The starting design is a 125-residue nanobody modelled against a thioredoxin domain-containing protein from Chloroflexota.

Target: MSRKEMKWQGIIIGFAIITLAWIAYTTSYFAKPQPKTGIAPQKGFFAPDFTLTTLTGETISLSDYYGKAVVLNIWASWCKPCQSEMPAIQEMFERYEFEDVVILAVNATSKDSLGNVQEFIEDYQLTFPVPLDIQGNVSSIYQVNALPTTFFIDSQGLIQEIVIGGPMAEALLDTRIQNLLD

Starting nanobody: QVQLVETGGGLVQTGGSLRLSCKASGRTSNILAMGWFRQAPGKERDFVAKIRLSNDKTTYADSVKGRFTISRDNASNMVYLLMNNLKPEDTAVYYCAASALVITGTRLNLYTIYWGQGTQVTVSS

Predicted structure:
């Protein structure tokens, strides 16, 4: 192999390394979530605040939980994929009970009934808080068109992930929550 | 407010046993779960075991499963950690912990974790 061929091979290899490094850098840079300045029900935005009354009569606002990760789940008692994932959501509520994580299982009460919700909670032995979206305002603000829909909100109030539809597997829930705690 | 007081720590030889006790007092009706954590010198606080008060479901760290047993007495607000087949790596300060939902007026607040003062467990080789 001639000296000229070895010189060209070195130049080609060096360019390839620089190009691969640039591709890796730009892919990593653009792949990372960037903070947004706005409020919207979308990944990378601050989650819209709301205030609801729970099934047991307590008042909650999303802003009460700033500083903690929030799993915001919108569901209905008649929704089959919602029903299927509730044992996994209950397991996450129990698993993370010594962590800075809050489960808010907001019932779409405008499309449900209080009696059905109460029966469902008892039948599934659910112990997490159940805020009631009686007027449908939270579903509207969050632009929820399918049930269930789950928003994974970090301790700064940013939406990091949205899962539309279900049922969510326990492993998916666990992974999404762990990513919020990092 | 909830106060937790641990007892039962001490010095034991490898292979020995100890039973830790934790008494909860104060506003105990809002406690959802109680558990034990431990912190060895120069290390972070690690989970050991917990019990959910609604159904007595227990969870253990892999490192203690089969050797440690958590239990409780509903009437006395006591939680116990029976530690069998102790090893030198079990040496740590053991903390009782409680997870509670806190209601202020009509508002449901964040989960609050209460900690005891800790009790020393030393396992000699």
């Amino acid at each position: 192999m001639s000296r000229k061929e070895m010189k060209w091979q070195g130049i080609i290899i060096g360019f390839a390394i620089i190009t691969l490094a640039w591709i890796a850098y730009t892919t990593s840079y653009f792949a990372k979530p960037q903070p947004k300045t706005g409020i919207a029900p979308q990944k990378g935005f601050f989650a819209p605040d709301f205030t609801l009354t729970t099934l047991t009569g307590e008042t909650i606002s999303l802003s009460d939980y700033y500083g903690k990760a929030v799993v915001l789940n919108i569901w209905a008692s008649w929704c089959k994929p919602c029903q299927s994932e509730m044992p996994a959501i209950q397991e996450m509520f129990e698993r993370y009970e010594f962590e800075d994580v809050v489960i808010l299982a907001v019932n779409a009460t405008s499309k449900d009934s209080l009696g059905n919700v109460q029966e469902f909670i008892e039948d599934y032995q659910l112990t997490f808080p159940v805020p009631l979206d009686i007027q449908g305002n939270v579903s509207s603000i969050y632009q929820v068109n399918a049930l269930p829909t789950t928003f994974f909100i970090d301790s700064q109030g940013l939406i990091q992930e949205i899962v539309i539809g279900g049922p969510m597997a326990e492993a998916l829930l666990d992974t999404r929550i762990q990513n919020l705690l990092d | 407010q909830v106060q937790l007081v641990e007892t039962g720590g001490g010095l034991v030889q490898t292979g020995g046993s100890l039973r830790l006790s934790c008494k909860a007092s104060g506003r105990t009706s809002n406690i959802l779960a109680m558990g034990w954590f431990r912190q060895a010198p120069g290390k972070e606080r690690d989970f050991v075991a917990k019990i959910r008060l609604s159904n007595d479901k227990t969870t253990y760290a892999d490192s203690v499963k089969g050797r440690f047993t958590i239990s409780r007495d509903n009437a006395s607000n006591m939680v116990y950690l029976l530690m069998n087949n102790l090893k030198p790596e079990d040496t740590a300060v053991y903390y009782c912990a409680a997870s509670a939902l806190v209601i202020t007026g009509t508002r449901l607040n964040l989960y609050t974790i209460y900690w005891g003062q800790g009790t020393q467990v030393t396992v000699s080789s």

Numbering is sequential along each chain, without an antibody scheme. Every structure and every effect on binding described here comes from computation, not experiment.

The binder's Ala33, Phe37, Ala97, Ser99 and Ile113 surround the target's Phe98. Beside them, Lys50, Arg52 and Lys57 of CDR2 form salt bridges with an acidic patch on the target: Glu91, Glu94 and Glu97. The long CDR3 runs along the target strand at Glu58 to Ile60 and reaches Asp64, Tyr65 and Val102.

## Candidate 1: I103Y/R107T

I103Y/R107T is a predicted loss for binding relative to the starting design. Tyr103 still packs against the target's Glu58 and adds a hydrogen bond to it. Short, neutral Thr107, however, gives up arginine's salt bridge with the target's Asp64, which probably outweighs the new bond.

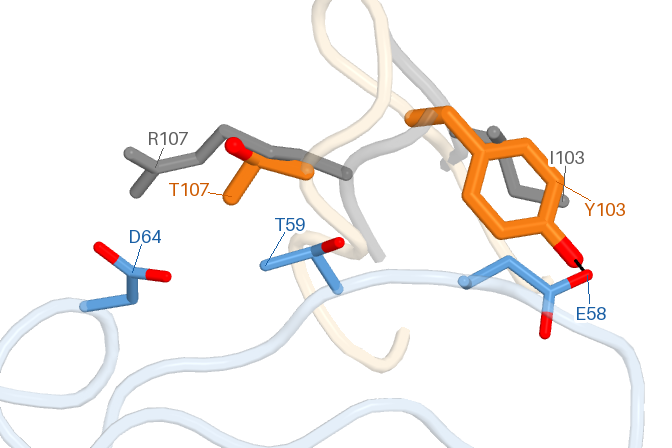
R107T and I103Y near target Glu58, Thr59 and Asp64, with old side chains gray, new ones orange and target residues blue. These views use one predicted model apiece and draw its polar contacts as dashes; only those that persist from model to model count as bonds in the text.

## Candidate 2: A97I/S99D/L110D

The A97I/S99D/L110D variant's predicted binding falls far below the starting design's, and no reliable pose emerges. Originally, Ala97 and Ser99 lie against the target's Phe98, and Leu110 against its Tyr65 and Val102. Isoleucine may crowd the ring, while the aspartates bring negative charge to an already acidic surface.

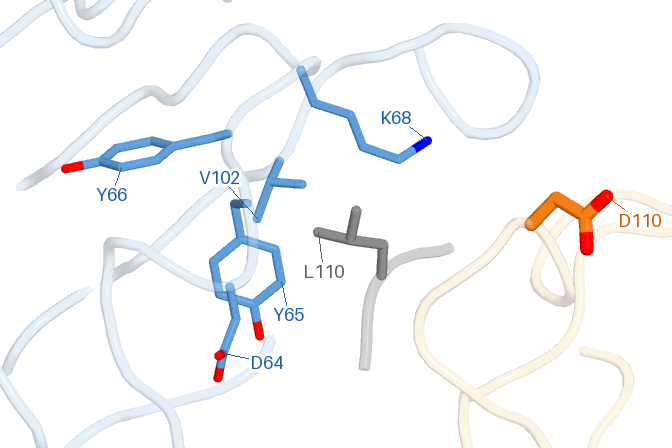
L110D, laid onto the earlier pose, near target Asp64, Tyr65 and Val102.

## Candidate 3: R52Y/L110S

In the model, R52Y/L110S looks like a large step backward. The binder cannot be placed with confidence, so only the old contacts offer clues. Tyrosine cannot reproduce Arg52's salt bridge with the target's Glu94, and serine has little of Leu110's nonpolar surface.

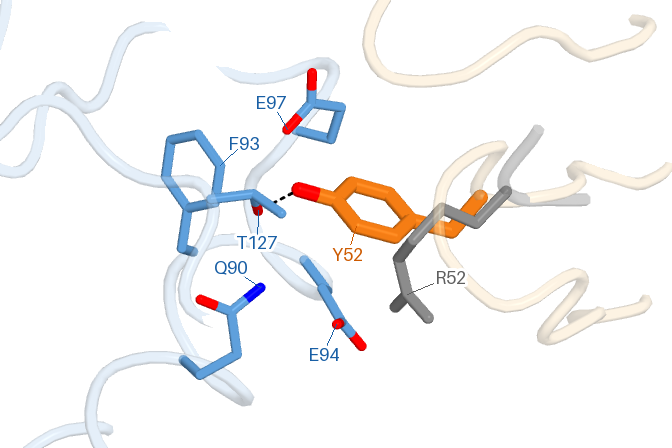
R52Y near target Phe93, Glu94 and Glu97.

## Candidate 4: R52Y/R107E

With R52Y/R107E, the binder is expected to bind far less tightly, and its position is uncertain. Both arginines paired with acidic target residues, Glu94 and Asp64 respectively. Those attractions are removed, and Glu107 could repel its former partner.

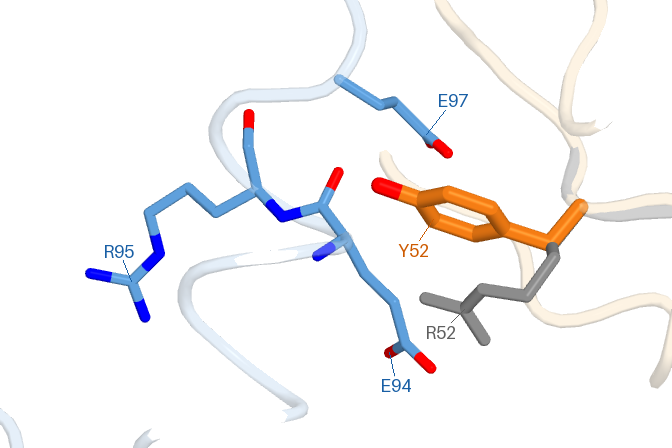
R52Y, laid onto the earlier pose, near target Glu94, Arg95 and Glu97.

## Candidate 5: G35R/L110Y

G35R/L110Y brings a severe predicted impairment, with no dependable pose. Gly35 in CDR1 just grazes the target's Phe98, and there may be no room for arginine. Tyrosine may also fit poorly where Leu110 meets the target's Tyr65 and Val102.

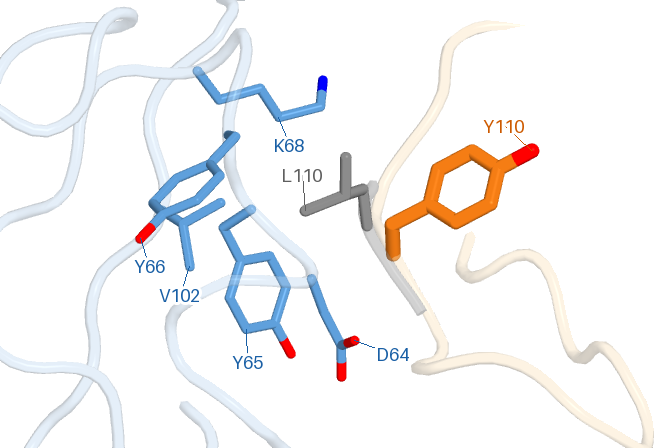
L110Y, laid onto the earlier pose, near target Tyr65, Lys68 and Val102.

## Candidate 6: M34I/R107Q

M34I/R107Q is a modelled loss for binding. Position 34 hardly reaches the target's Phe98 before or after, while Gln107 loses the salt bridge to the target's Asp64. The binder's Thr106 also loses its backbone bond to target Thr59, and Leu108 and Tyr111 shed some packing. The charge at 107 may help hold this stretch of CDR3 down.

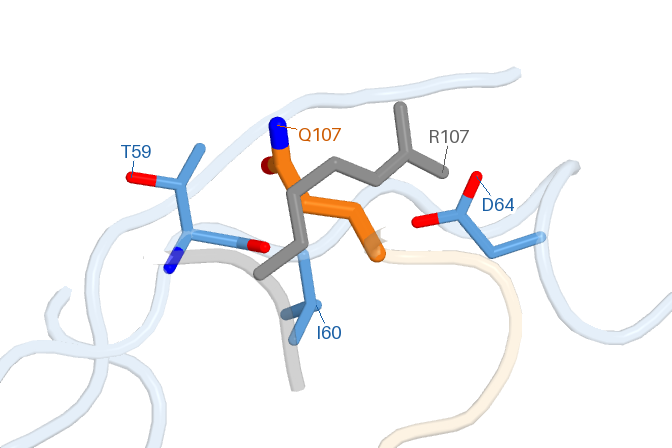
R107Q near target Thr59, Ile60 and Asp64.

## Candidate 7: Y111N/T112E

The Y111N/T112E variant outperforms the starting design in predicted binding. Tyr111 packed against the target's Phe93, Val101 and Val102. Asn111 trades that packing for hydrogen bonds to the backbone of target Glu99 and Val101, and keeps its own backbone bond to target Lys68. A small amide seems well suited to these exposed backbone groups. Position 112 makes no lasting contact either way, though its share cannot be separated. Both replacements are carried forward.

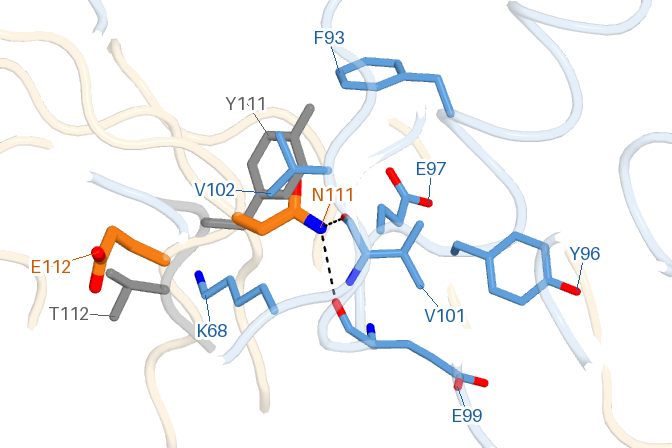
Y111N and T112E near target Lys68, Phe93, Glu99 and Val101.

## Candidate 8: L32F/K57R/L108P

L32F/K57R/L108P looks like a major predicted setback against the best design so far, and yields no trustworthy pose. Leu32 packed on the target's Phe93, and Lys57 paired with its Glu91 and Glu94. Leu108 bonded backbone to backbone with target Thr59. Proline lacks an amide hydrogen and restricts the chain, making it a plausible culprit.

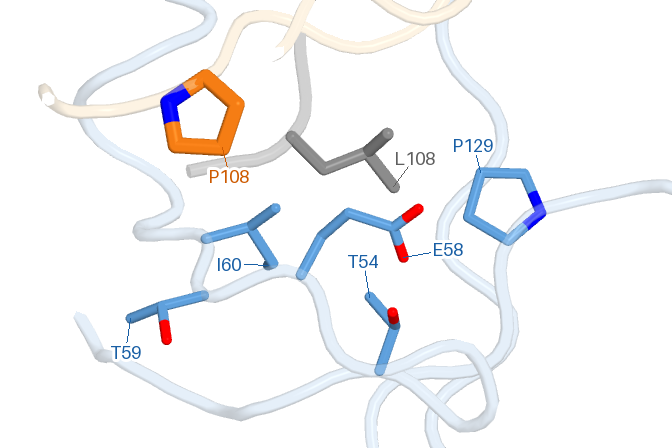
L108P near target Glu58, Thr59 and Pro129.

## Candidate 9: S54E/L101R

With S54E/L101R, the binder is expected to bind more tightly, although the contacts do not readily explain why. Position 54, previously out of steady contact, now puts a like charge near the target's Glu94. Position 101 goes from brushing target Pro129 to brushing Thr127. The binder's Glu112 gains a salt bridge with target Lys68, but Arg52 loses its bridge to target Glu94, and Leu110 a backbone bond to target Tyr65. This becomes the best design so far.

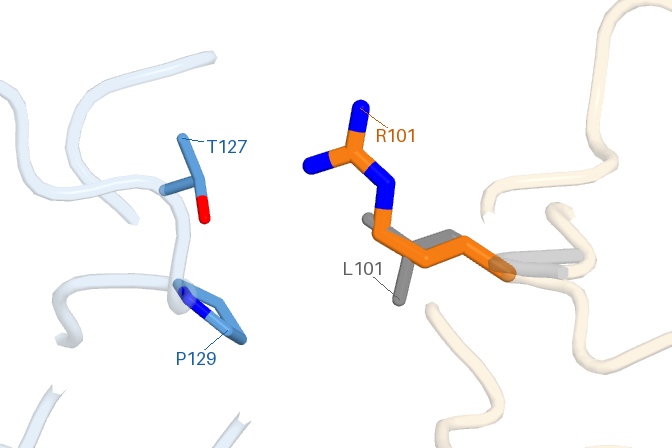
L101R near target Thr127 and Pro129.

## Candidate 10: L108V/L110N

L108V/L110N causes a large computed impairment. Val108 loses leucine's packing on the target's Ile60 and the backbone pairing with its Thr59. Asn110 packs on target Tyr65, Val102 and Pro129 but drops a backbone bond to Lys68. The binder's Asn111 also loses its bonds to the backbone of target Tyr96, Glu99 and Val101, suggesting that the leucines help position it.

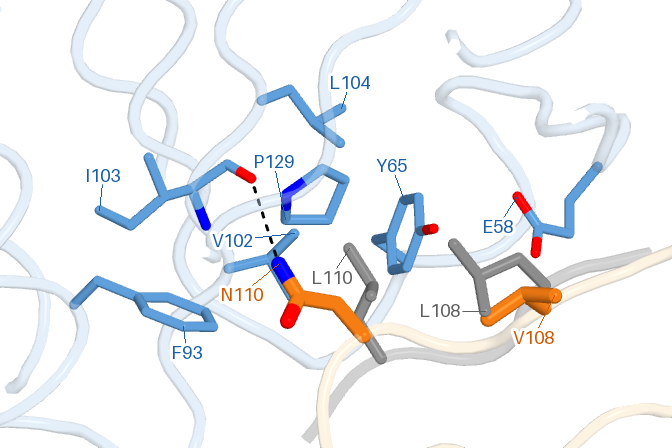
L108V and L110N near target Glu58, Tyr65, Val102 and Pro129.

## Candidate 11: K50L/R101V

K50L/R101V is a heavy predicted loss, leaving the binder's placement unresolved. Lys50 forms a salt bridge with the target's Glu97, bonds to its Glu94 backbone and packs on its Phe98. Leucine could offer only the packing. Arg101 had little contact, so the lysine is the likelier cause.

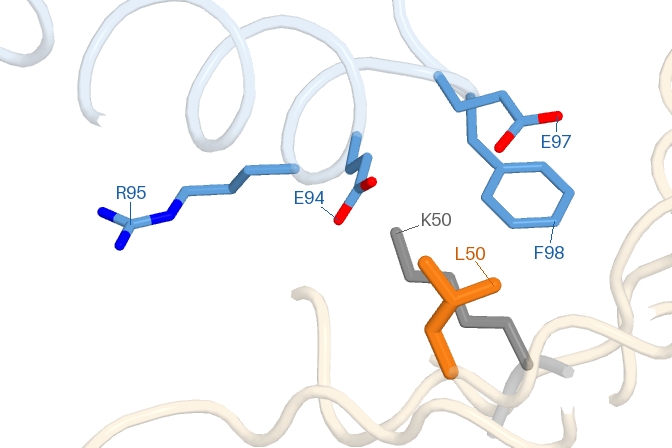
K50L near target Glu94, Glu97 and Phe98.

## Candidate 12: S99A/T106R/L110R

The S99A/T106R/L110R variant's modelled binding underperforms the best design so far. Ala99 still packs on the target's Phe98 but cannot make serine's hydrogen bond to the Glu97 backbone. Arg106 preserves the backbone pairing with target Thr59. Arg110 bonds to the backbone of target Tyr66, but puts positive charge beside Lys68. The binder's Asn111 again loses bonds to the target backbone, which may add to the cost.

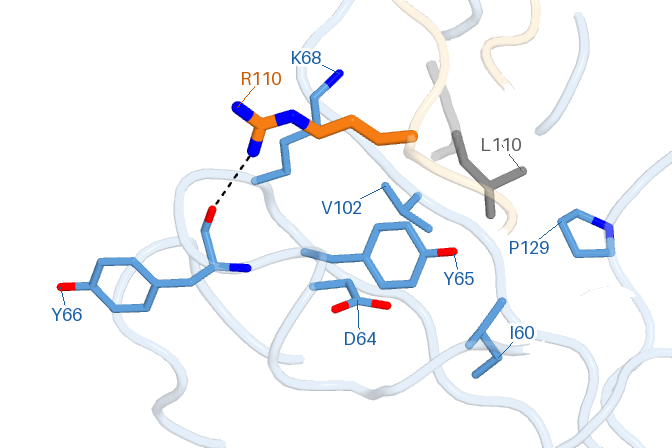
L110R near target Tyr65, Tyr66 and Lys68.

## Candidate 13: R52G/A98L/L108R

R52G/A98L/L108R looks like a large step backward in the prediction, with no convincing pose. Glycine removes Arg52's packing on the target's Glu94 and its salt bridge, now with Glu97. Arginine puts a charge where Leu108 rested on target Ile60. The binder's Ala98 only skimmed target Phe98, so leucine's role is unclear.

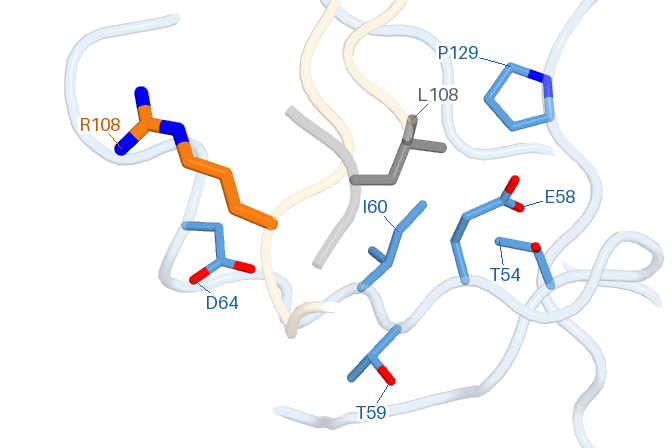
L108R, laid onto the earlier pose, near target Glu58, Thr59 and Ile60.

## Candidate 14: A33G/A98L

With A33G/A98L, the binder is expected to bind less tightly. Gly33 gains a backbone bond to the target's Glu97 but loses alanine's packing on Glu97 and Phe98, so even a methyl group may matter here. Leu98 adds no real contact. The binder's Asn111 also loses its bond to target Tyr96, and Glu112 its bridge to target Lys68.

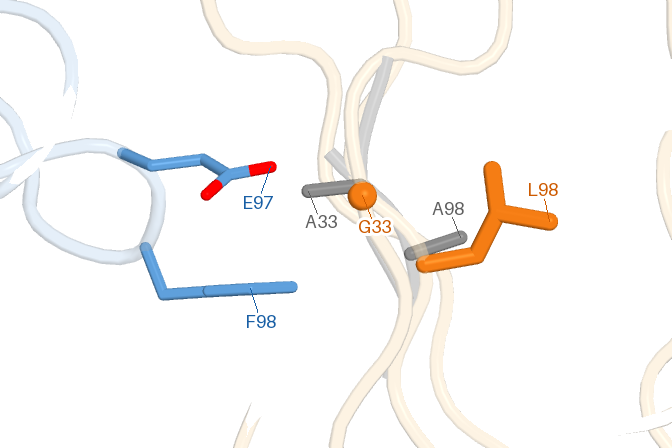
A33G and A98L near target Glu97 and Phe98.

## Candidate 15: L32W/G35F

L32W/G35F produces a severe predicted impairment, and the model cannot settle on a pose. Leu32 has no steady target contact at this stage, and Gly35 lies at the edge of target Phe98. As with arginine earlier, bulk at 35 may crowd that site or disturb the nanobody's fold.

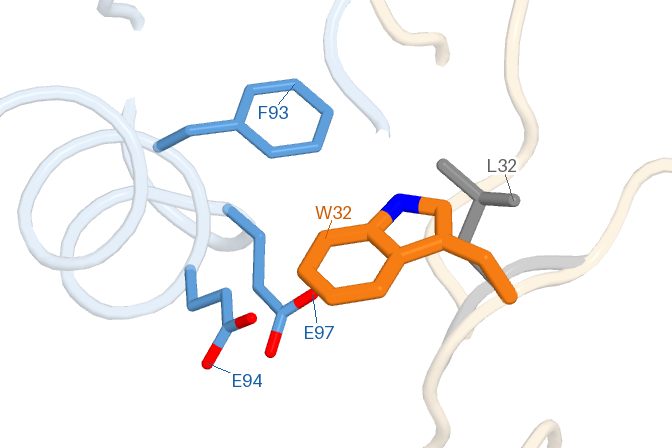
L32W, laid onto the earlier pose, near target Phe93, Glu94 and Glu97.

## Candidate 16: S99N/V102T/R107K

S99N/V102T/R107K is a predicted gain for binding. Asn99 keeps serine's contacts with the target's Glu97 backbone and Phe98, and adds packing on Glu97. Lys107 retains the salt bridge to target Asp64 and also packs against it. Position 102 stays out of steady contact.

The binder's Thr106 and Leu110 gain backbone bonds to target Thr59 and Tyr65, while Leu110 and Glu112 lose their links to target Lys68, and Asn111 its bond to Tyr96. Closer packing with the existing chemistry preserved may explain the gain. All three replacements are carried forward.

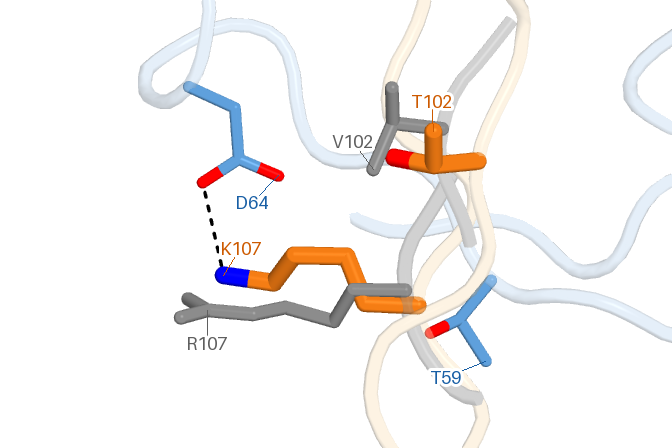
R107K and V102T, with target Thr59 and Asp64.

## Candidate 17: N99S/N111L

The N99S/N111L variant's predicted binding falls far short of the best design so far. Ser99 gives up the packing on target Glu97. Leu111 packs on target Phe93 and Glu97 but cannot make asparagine's bond to the Glu99 backbone. The binder's Thr106 and Leu110 also lose their newly gained bonds. Since earlier designs tolerated Ser99, position 111 is the stronger suspect.

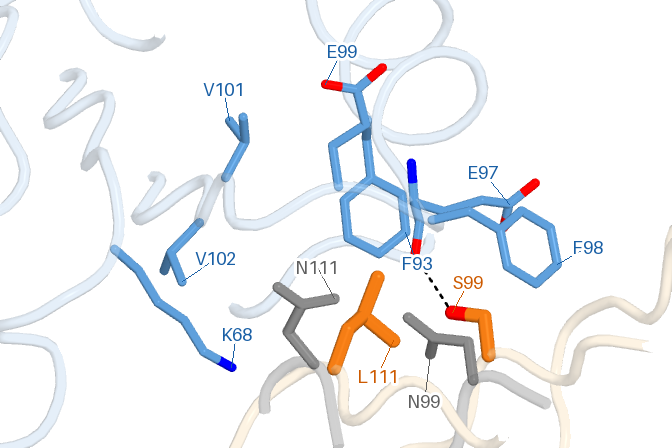
N111L and N99S near target Phe93, Glu97, Phe98 and Glu99.

## Candidate 18: R52E/L108V

R52E/L108V looks like a step backward in the model. Glu52 turns the salt bridge with target Glu97 into a likely repulsion. Val108 keeps the packing and the pairing with target Thr59 this time, but loses the backbone bond to Tyr65. The binder's Arg101 trades a bond to target Thr127 for a salt bridge with Glu58, and Thr106 loses a bond to target Thr59.

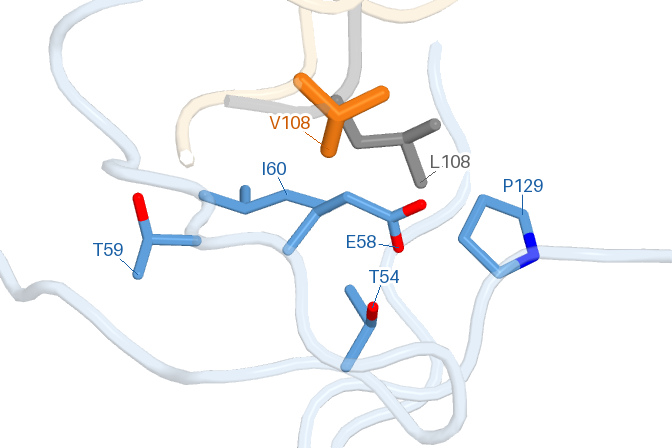
L108V near target Glu58, Thr59 and Ile60.

## What this target wants

The best design overall is candidate 16, which carries S54E/S99N/L101R/V102T/R107K/Y111N/T112E. It has a confidently modelled interface and is predicted to bind far better than the starting design.

Final nanobody: QVQLVETGGGLVQTGGSLRLSCKASGRTSNILAMGWFRQAPGKERDFVAKIRLENDKTTYADSVKGRFTISRDNASNMVYLLMNNLKPEDTAVYYCAANARTITGTKLNLNEIYWGQGTQVTVSS

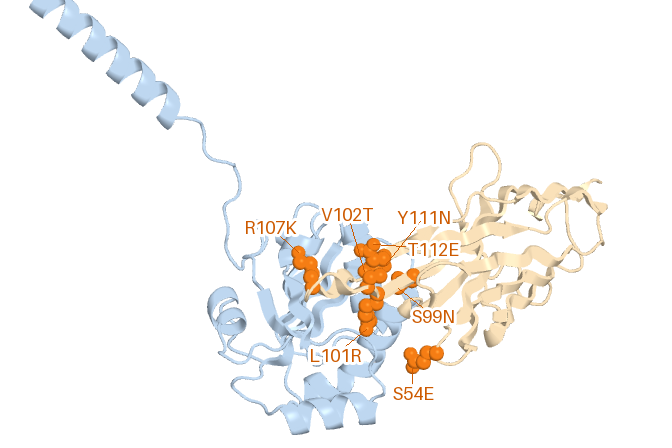
The final complex, with the target pale blue, the binder pale orange and the changed side chains as orange spheres.

Because replacements came in groups, each position's role is an inference. Around the target's Phe98, the predictions favor a close-fitting pocket built from the binder's Ala33, Phe37, Ala97 and Ile113, with glycine kept at 35. Asparagine at 99 both packs there and bonds to the target backbone.

They favor positive side chains at binder positions 50, 52 and 57 for the target's Glu94 and Glu97, and at 107 for its Asp64. Along CDR3, they favor backbone pairing of Thr106 and Leu108 with target Thr59, leucines at 108 and 110 against the target's Ile60 and its neighbors, and a small hydrogen-bonding side chain at 111.

The predictions disfavor neutralizing or reversing those positive charges, adding bulk at 35, replacing either leucine, and returning a large hydrophobic side chain to 111.